User: The target is a VapC family toxin from a type II toxin-antitoxin system of Halobacteria.

Target sequence: MTGLAGFRPTTDGPTGLFLDTSALFAYFHPETDEHEEARAFLTAVGNNDIPFRPLTTSTYVVDELATLLLSKGTHELACTALERTLDSDAITVLPETDDRFAEARSGFERYDDHEISFTDQLIAVTMRDEGTDHVFAYDGDFETLGFEQLPRR

Starting nanobody: EVKLVESGGGLVQPGGSLRLSCAASGRTFLIAWMGWYRQTPGKQRDLVAGIDALDIKEYGDSVKGRFTISRDNTKNTVYLQMNSLKPEDTAVYYCAATRYDEDTGEFYDYWGQGTQVTVSS

Where does the nanobody sit?

Advisor: On a mostly helical surface with adjoining loops. All structures are computed, and each mutation's effect is inferred from a modelled interface rather than measured. Numbering is sequential along each chain, not by an antibody scheme. Each step mutates the baseline, the best nanobody so far.

User: What's the likely effect of F29Y, L30A and Y100D? Binder Phe29 touches target Asp49, Leu30 target Thr43 and Ala44, and Tyr100 target Ala40.

Advisor: Likely a loss in predicted binding, with no reliable pose. Trimming the leucine or placing a charge by target Ala40 may cost packing.

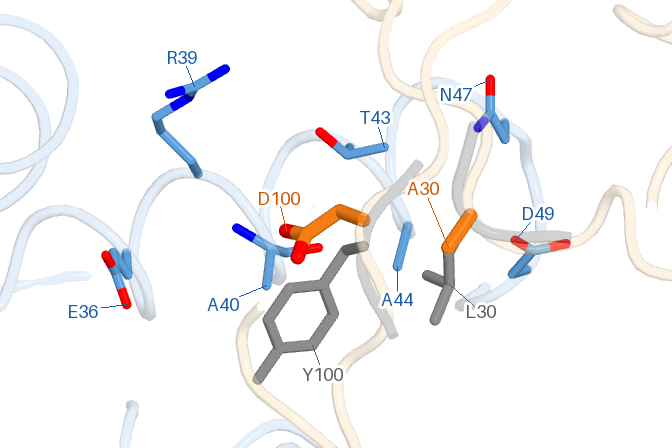
L30A and Y100D near target Ala40, Thr43 and Ala44, with old side chains gray, new ones orange and target residues blue. These views use one predicted model apiece and draw its polar contacts as dashes; the text counts only contacts that most of the models share.

User: Rank L54K with T104W against the baseline. Binder Leu54, in CDR2, rests on target Leu42 and Ala90; Thr104, in CDR3, has no steady partner.

Advisor: The baseline is predicted to bind far more strongly. The variant cannot be placed confidently, perhaps because lysine brings charge into a nonpolar patch, though tryptophan could contribute.

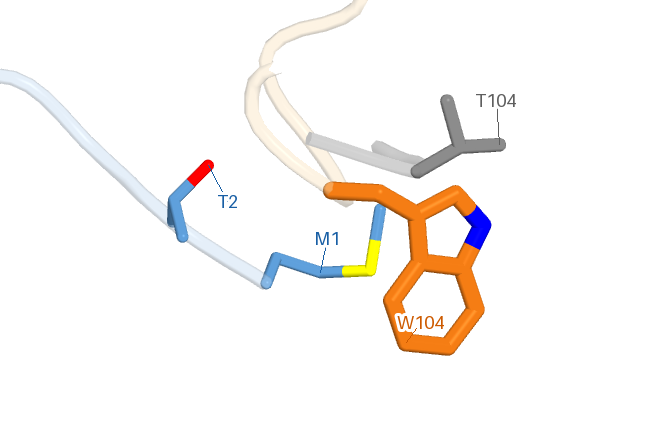
T104W, overlaid on the baseline pose, near target Met1 and Thr2.

User: Does D103F with T104V make a stronger binder? Neither CDR3 residue contacts the target consistently.

Advisor: No, they are predicted to be equivalent, so the baseline stays. Neither replacement finds a lasting partner, so the added hydrophobic surface probably goes unused.

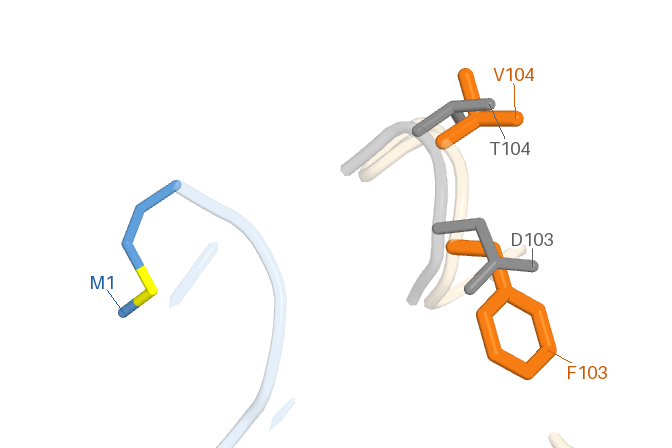
D103F and T104V near target Met1.

User: Say we introduce D52E, I56F and E102F. Binder Asp52 hydrogen-bonds to target Tyr27, Ile56 touches target Arg84 and Ser88, and Glu102 grazes target Thr2 and Leu4. Gain, loss or no real change?

Advisor: A predicted gain, and this becomes the baseline. Glu52 keeps the hydrogen bond and adds salt bridges to target Arg39 and Arg84. Phe56 additionally reaches target Tyr27, Phe28 and Ile91, while Phe102 lies on target Gly3 and Leu4. The rings plausibly bury more nonpolar surface, but no mutation is isolated.

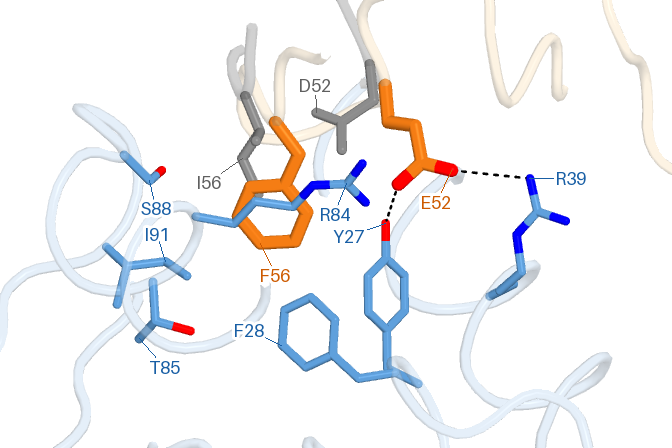
I56F and D52E among target Tyr27, Phe28, Arg39 and Arg84.

User: What are I31T and F107R likely to do? Binder Ile31 makes a backbone hydrogen bond with target Asn47, and Phe107 lies against target Glu36 and Arg39.

Advisor: A large loss is predicted, and no dependable pose emerges. Target Arg39 might repel the new arginine, or threonine might unsettle CDR1.

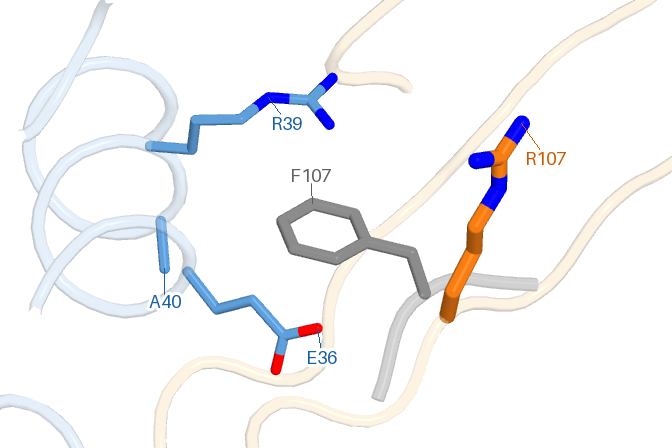
F107R, overlaid on the baseline pose, near target Glu36 and Arg39.

User: How does I31Y with A53Y rank? Binder Ile31 has that backbone bond, and Ala53 touches target Thr43.

Advisor: The baseline is expected to bind far more strongly. The variant's placement is uncertain; two bulky rings may not fit so close to the target helix.

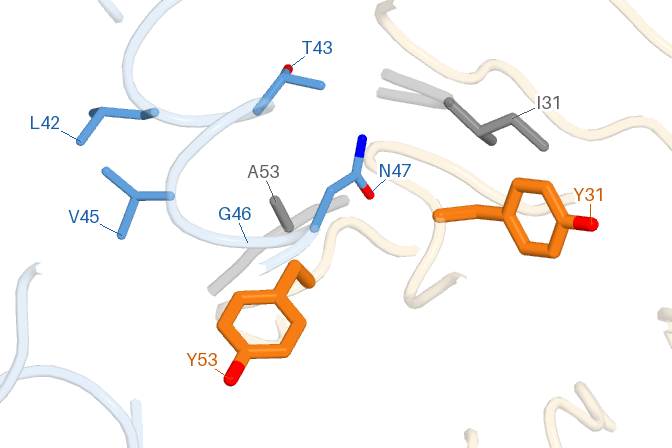
A53Y and I31Y near target Thr43, Gly46 and Asn47.

User: Is the F29S, L30G variant stronger? Binder Phe29 now touches target Met1 and Asp49, and Leu30 target Thr43 and Ala44.

Advisor: No, equivalent in the prediction, so neither is kept. Both small residues only skim the target, suggesting that the original side chains add little here.

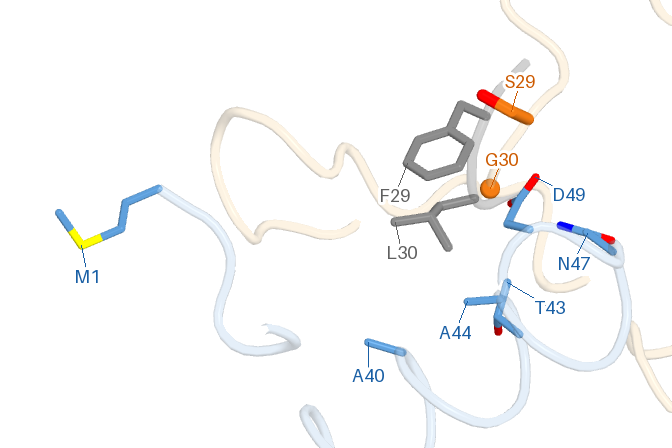
L30G and F29S near target Met1, Thr43, Ala44 and Asp49.

User: Suppose we pair F29S with E52D. Binder Phe29 has those same contacts, and Glu52 bonds with target Tyr27, Arg39 and Arg84. Gain, loss or neither?

Advisor: No real change is predicted, and the baseline stays. Ser29 has no steady contact, and Asp52 keeps only the bond to target Tyr27. The salt bridges therefore seem dispensable, pointing to the phenylalanines for the earlier gain.

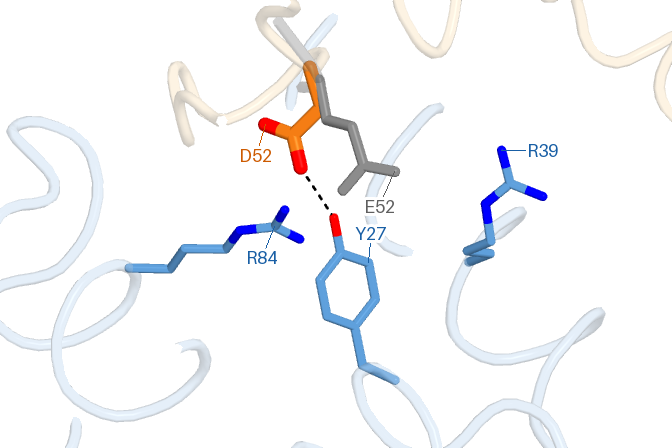
E52D near target Tyr27, Arg39 and Arg84.

User: What's the likely effect of A53P and F107D? Binder Ala53 touches target Thr43, and Phe107 target Glu36 and Arg39.

Advisor: A predicted gain, so both are carried forward. Pro53 fits against target Thr43 and Gly46, Asp107 forms a salt bridge with target Arg39, and binder Tyr100 gains a hydrogen bond to target Glu36. Proline may stiffen CDR2 while aspartate complements the arginine's charge; either could matter.

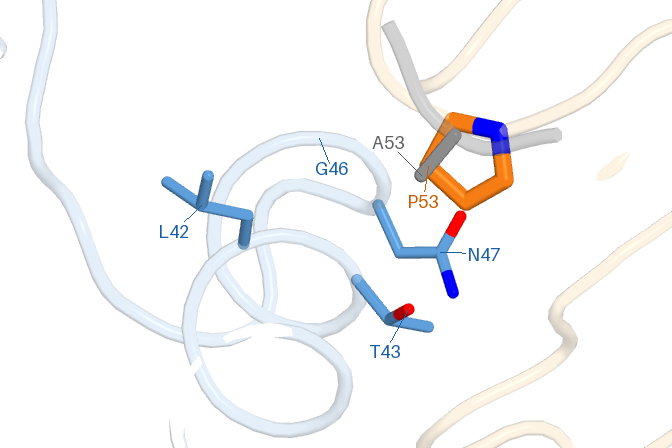
A53P beside target Thr43 and Gly46.

User: Rank F29P with L54F against the baseline. Binder Phe29 touches target Met1, Ala44 and Asp49. Leu54 meets target Leu42 and Ala90, with a backbone hydrogen bond to target Ser88.

Advisor: The baseline is predicted to be stronger. Phe54 additionally reaches target Val45, Gly46 and Leu55, but Pro29 makes little contact. Binder Phe56 loses target Tyr27, and binder Leu30 loses a backbone bond to target Asp49. The larger ring may displace its neighbor, or proline may distort CDR1.

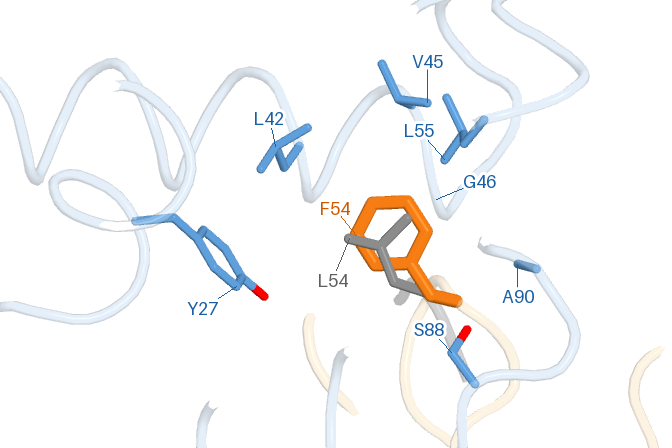
L54F among target Leu42, Val45, Leu55 and Ala90.

User: Do I31N, L54F and Y100L make a stronger binder? Binder Ile31 bonds to target Asn47, Leu54 sits as before, and Tyr100 contacts target Glu36, Arg39 and Ala40.

Advisor: No, it is predicted to be far weaker, with no trustworthy pose to explain why. Leucine cannot supply tyrosine's side-chain hydrogen bond, but any of the three could be responsible.

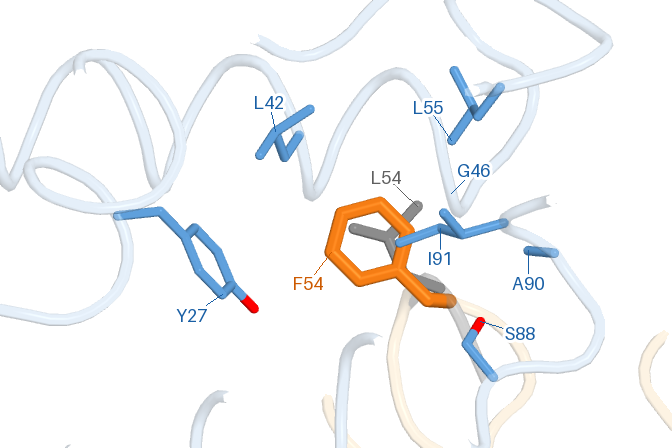
L54F near target Tyr27, Leu42, Ala90 and Ile91.

User: Say we make P53S, L54Q and Y100D. Binder Pro53 touches target Thr43 and Gly46, Leu54 the nonpolar patch, and Tyr100 the helix around target Glu36. Gain, loss or neither?

Advisor: A large predicted loss, without a settled pose. Polar replacements probably sacrifice packing, and target Glu36 may repel the aspartate.

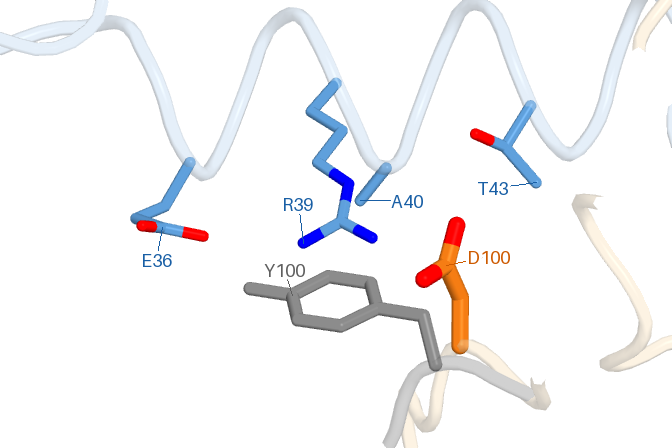
Y100D, overlaid on the baseline pose, near target Glu36, Arg39 and Ala40.

User: What should L30N and F56I do? Binder Leu30 contacts target Thr43, Ala44 and Asp49; Phe56 spans target Tyr27, Phe28, Arg84, Ser88 and Ile91.

Advisor: Predicted binding falls sharply. Asn30 only brushes the surface, and Ile56 retains just target Arg84 and Ser88. Since glycine is tolerated at binder position 30 in an earlier step, losing the ring is the likelier cause.

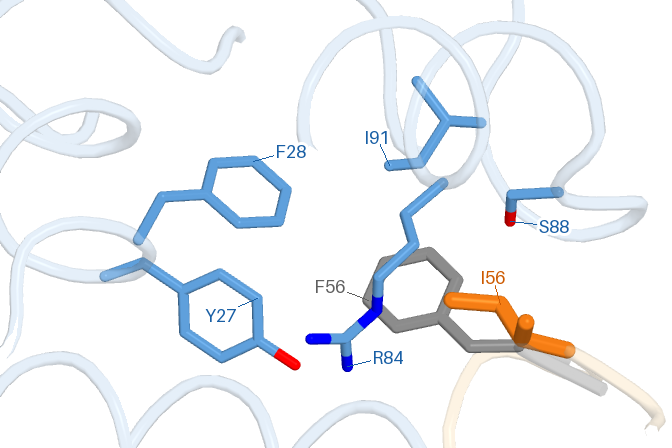
F56I near target Tyr27, Phe28, Arg84 and Ile91.

User: Which is stronger, the baseline or F56S with Y100R? Binder Phe56 fills that same patch, and Tyr100 hydrogen-bonds to target Glu36.

Advisor: The baseline, by prediction. Arg100 forms a salt bridge with target Glu36, but Ser56 scarcely reaches target Arg84. The new charge pair apparently cannot offset the lost aromatic packing.

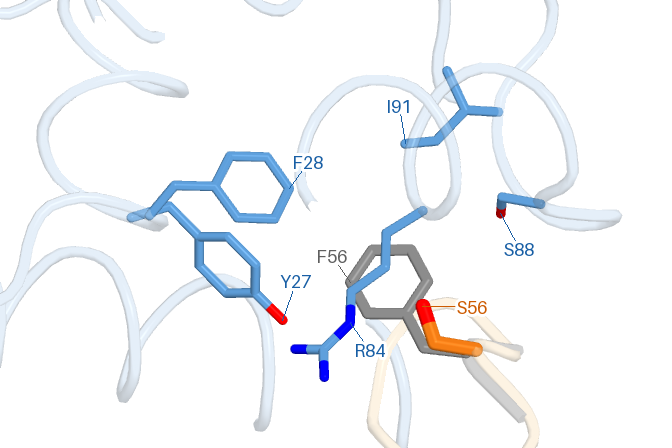
F56S near target Tyr27, Phe28 and Arg84.

User: Is the F29N, A32H variant stronger? Binder Phe29 rests on target Met1, Ala44 and Asp49, while Ala32 hardly reaches target Arg39 and Thr43.

Advisor: Yes, it is predicted to be stronger and becomes the baseline. His32 presses against target Arg39 and Thr43 and hydrogen-bonds to the arginine, while Asn29 only grazes target Met1. Histidine plausibly fills a polar gap, though neither mutation is tested alone.

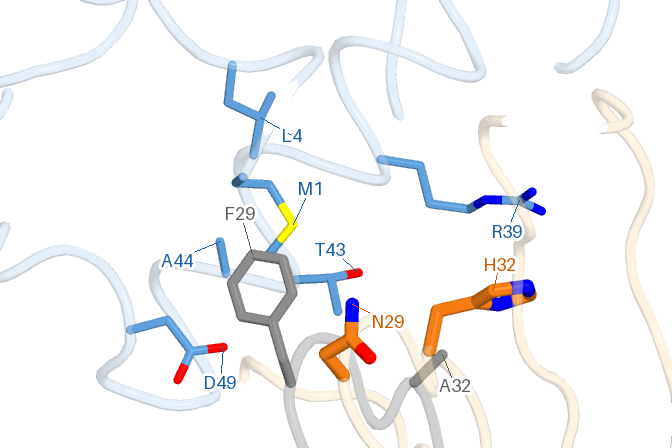
F29N and A32H near target Met1, Arg39, Thr43 and Asp49.

User: Suppose we introduce H32A and F102E. Binder His32 has those new contacts, and Phe102 touches target Gly3, Leu4 and Ala40. Gain, loss or no real change?

Advisor: A predicted loss. Ala32 falls nearly out of reach of target Arg39 and Thr43, and Glu102 merely brushes the target's N-terminus. Lost packing at either position could explain it.

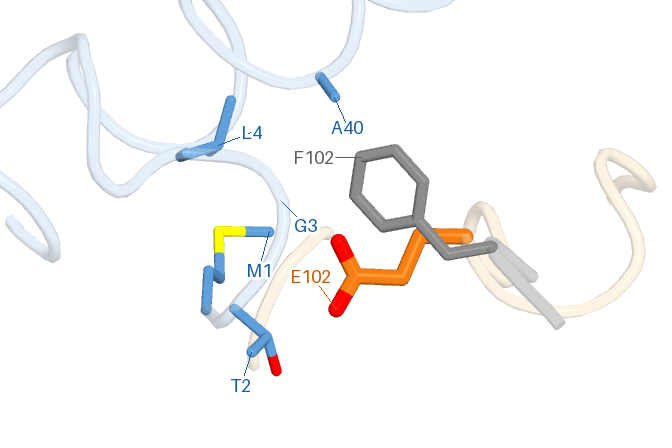
F102E near target Gly3, Leu4 and Ala40.

User: Which design is best overall?

Advisor: The one carrying F29N, A32H, D52E, A53P, I56F, E102F and F107D: EVKLVESGGGLVQPGGSLRLSCAASGRTNLIHWMGWYRQTPGKQRDLVAGIEPLDFKEYGDSVKGRFTISRDNTKNTVYLQMNSLKPEDTAVYYCAATRYDFDTGEDYDYWGQGTQVTVSS

It is predicted to bind far better than the starting nanobody, with moderate confidence in its interface.

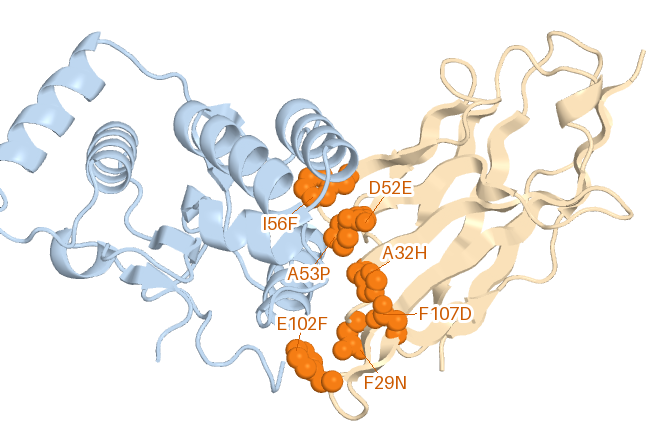
The final complex, with the target pale blue, the binder pale orange and mutated side chains as orange spheres.

User: What does this target want from a binder?

Advisor: The predictions favor a hydrophobic CDR2: an aromatic ring at binder position 56 against target Tyr27, Phe28 and Ile91, leucine at 54 against target Leu42 and Ala90, and a compact residue such as proline at 53. Around target Arg39 they favor polar partners, histidine at binder position 32 and aspartate at 107. In CDR3 they also favor tyrosine at 100 beside target Glu36 and phenylalanine at 102 on target Leu4. Binder position 52 accepts either acidic residue, and 29 need not be large.

They disfavor removing the ring at binder position 56, polar residues at 54, bulk at 53, and replacing binder Ile31 or Tyr100, while hydrophobic residues at 103 and 104 bring no predicted benefit. Because every step combines mutations, each of these preferences remains an inference.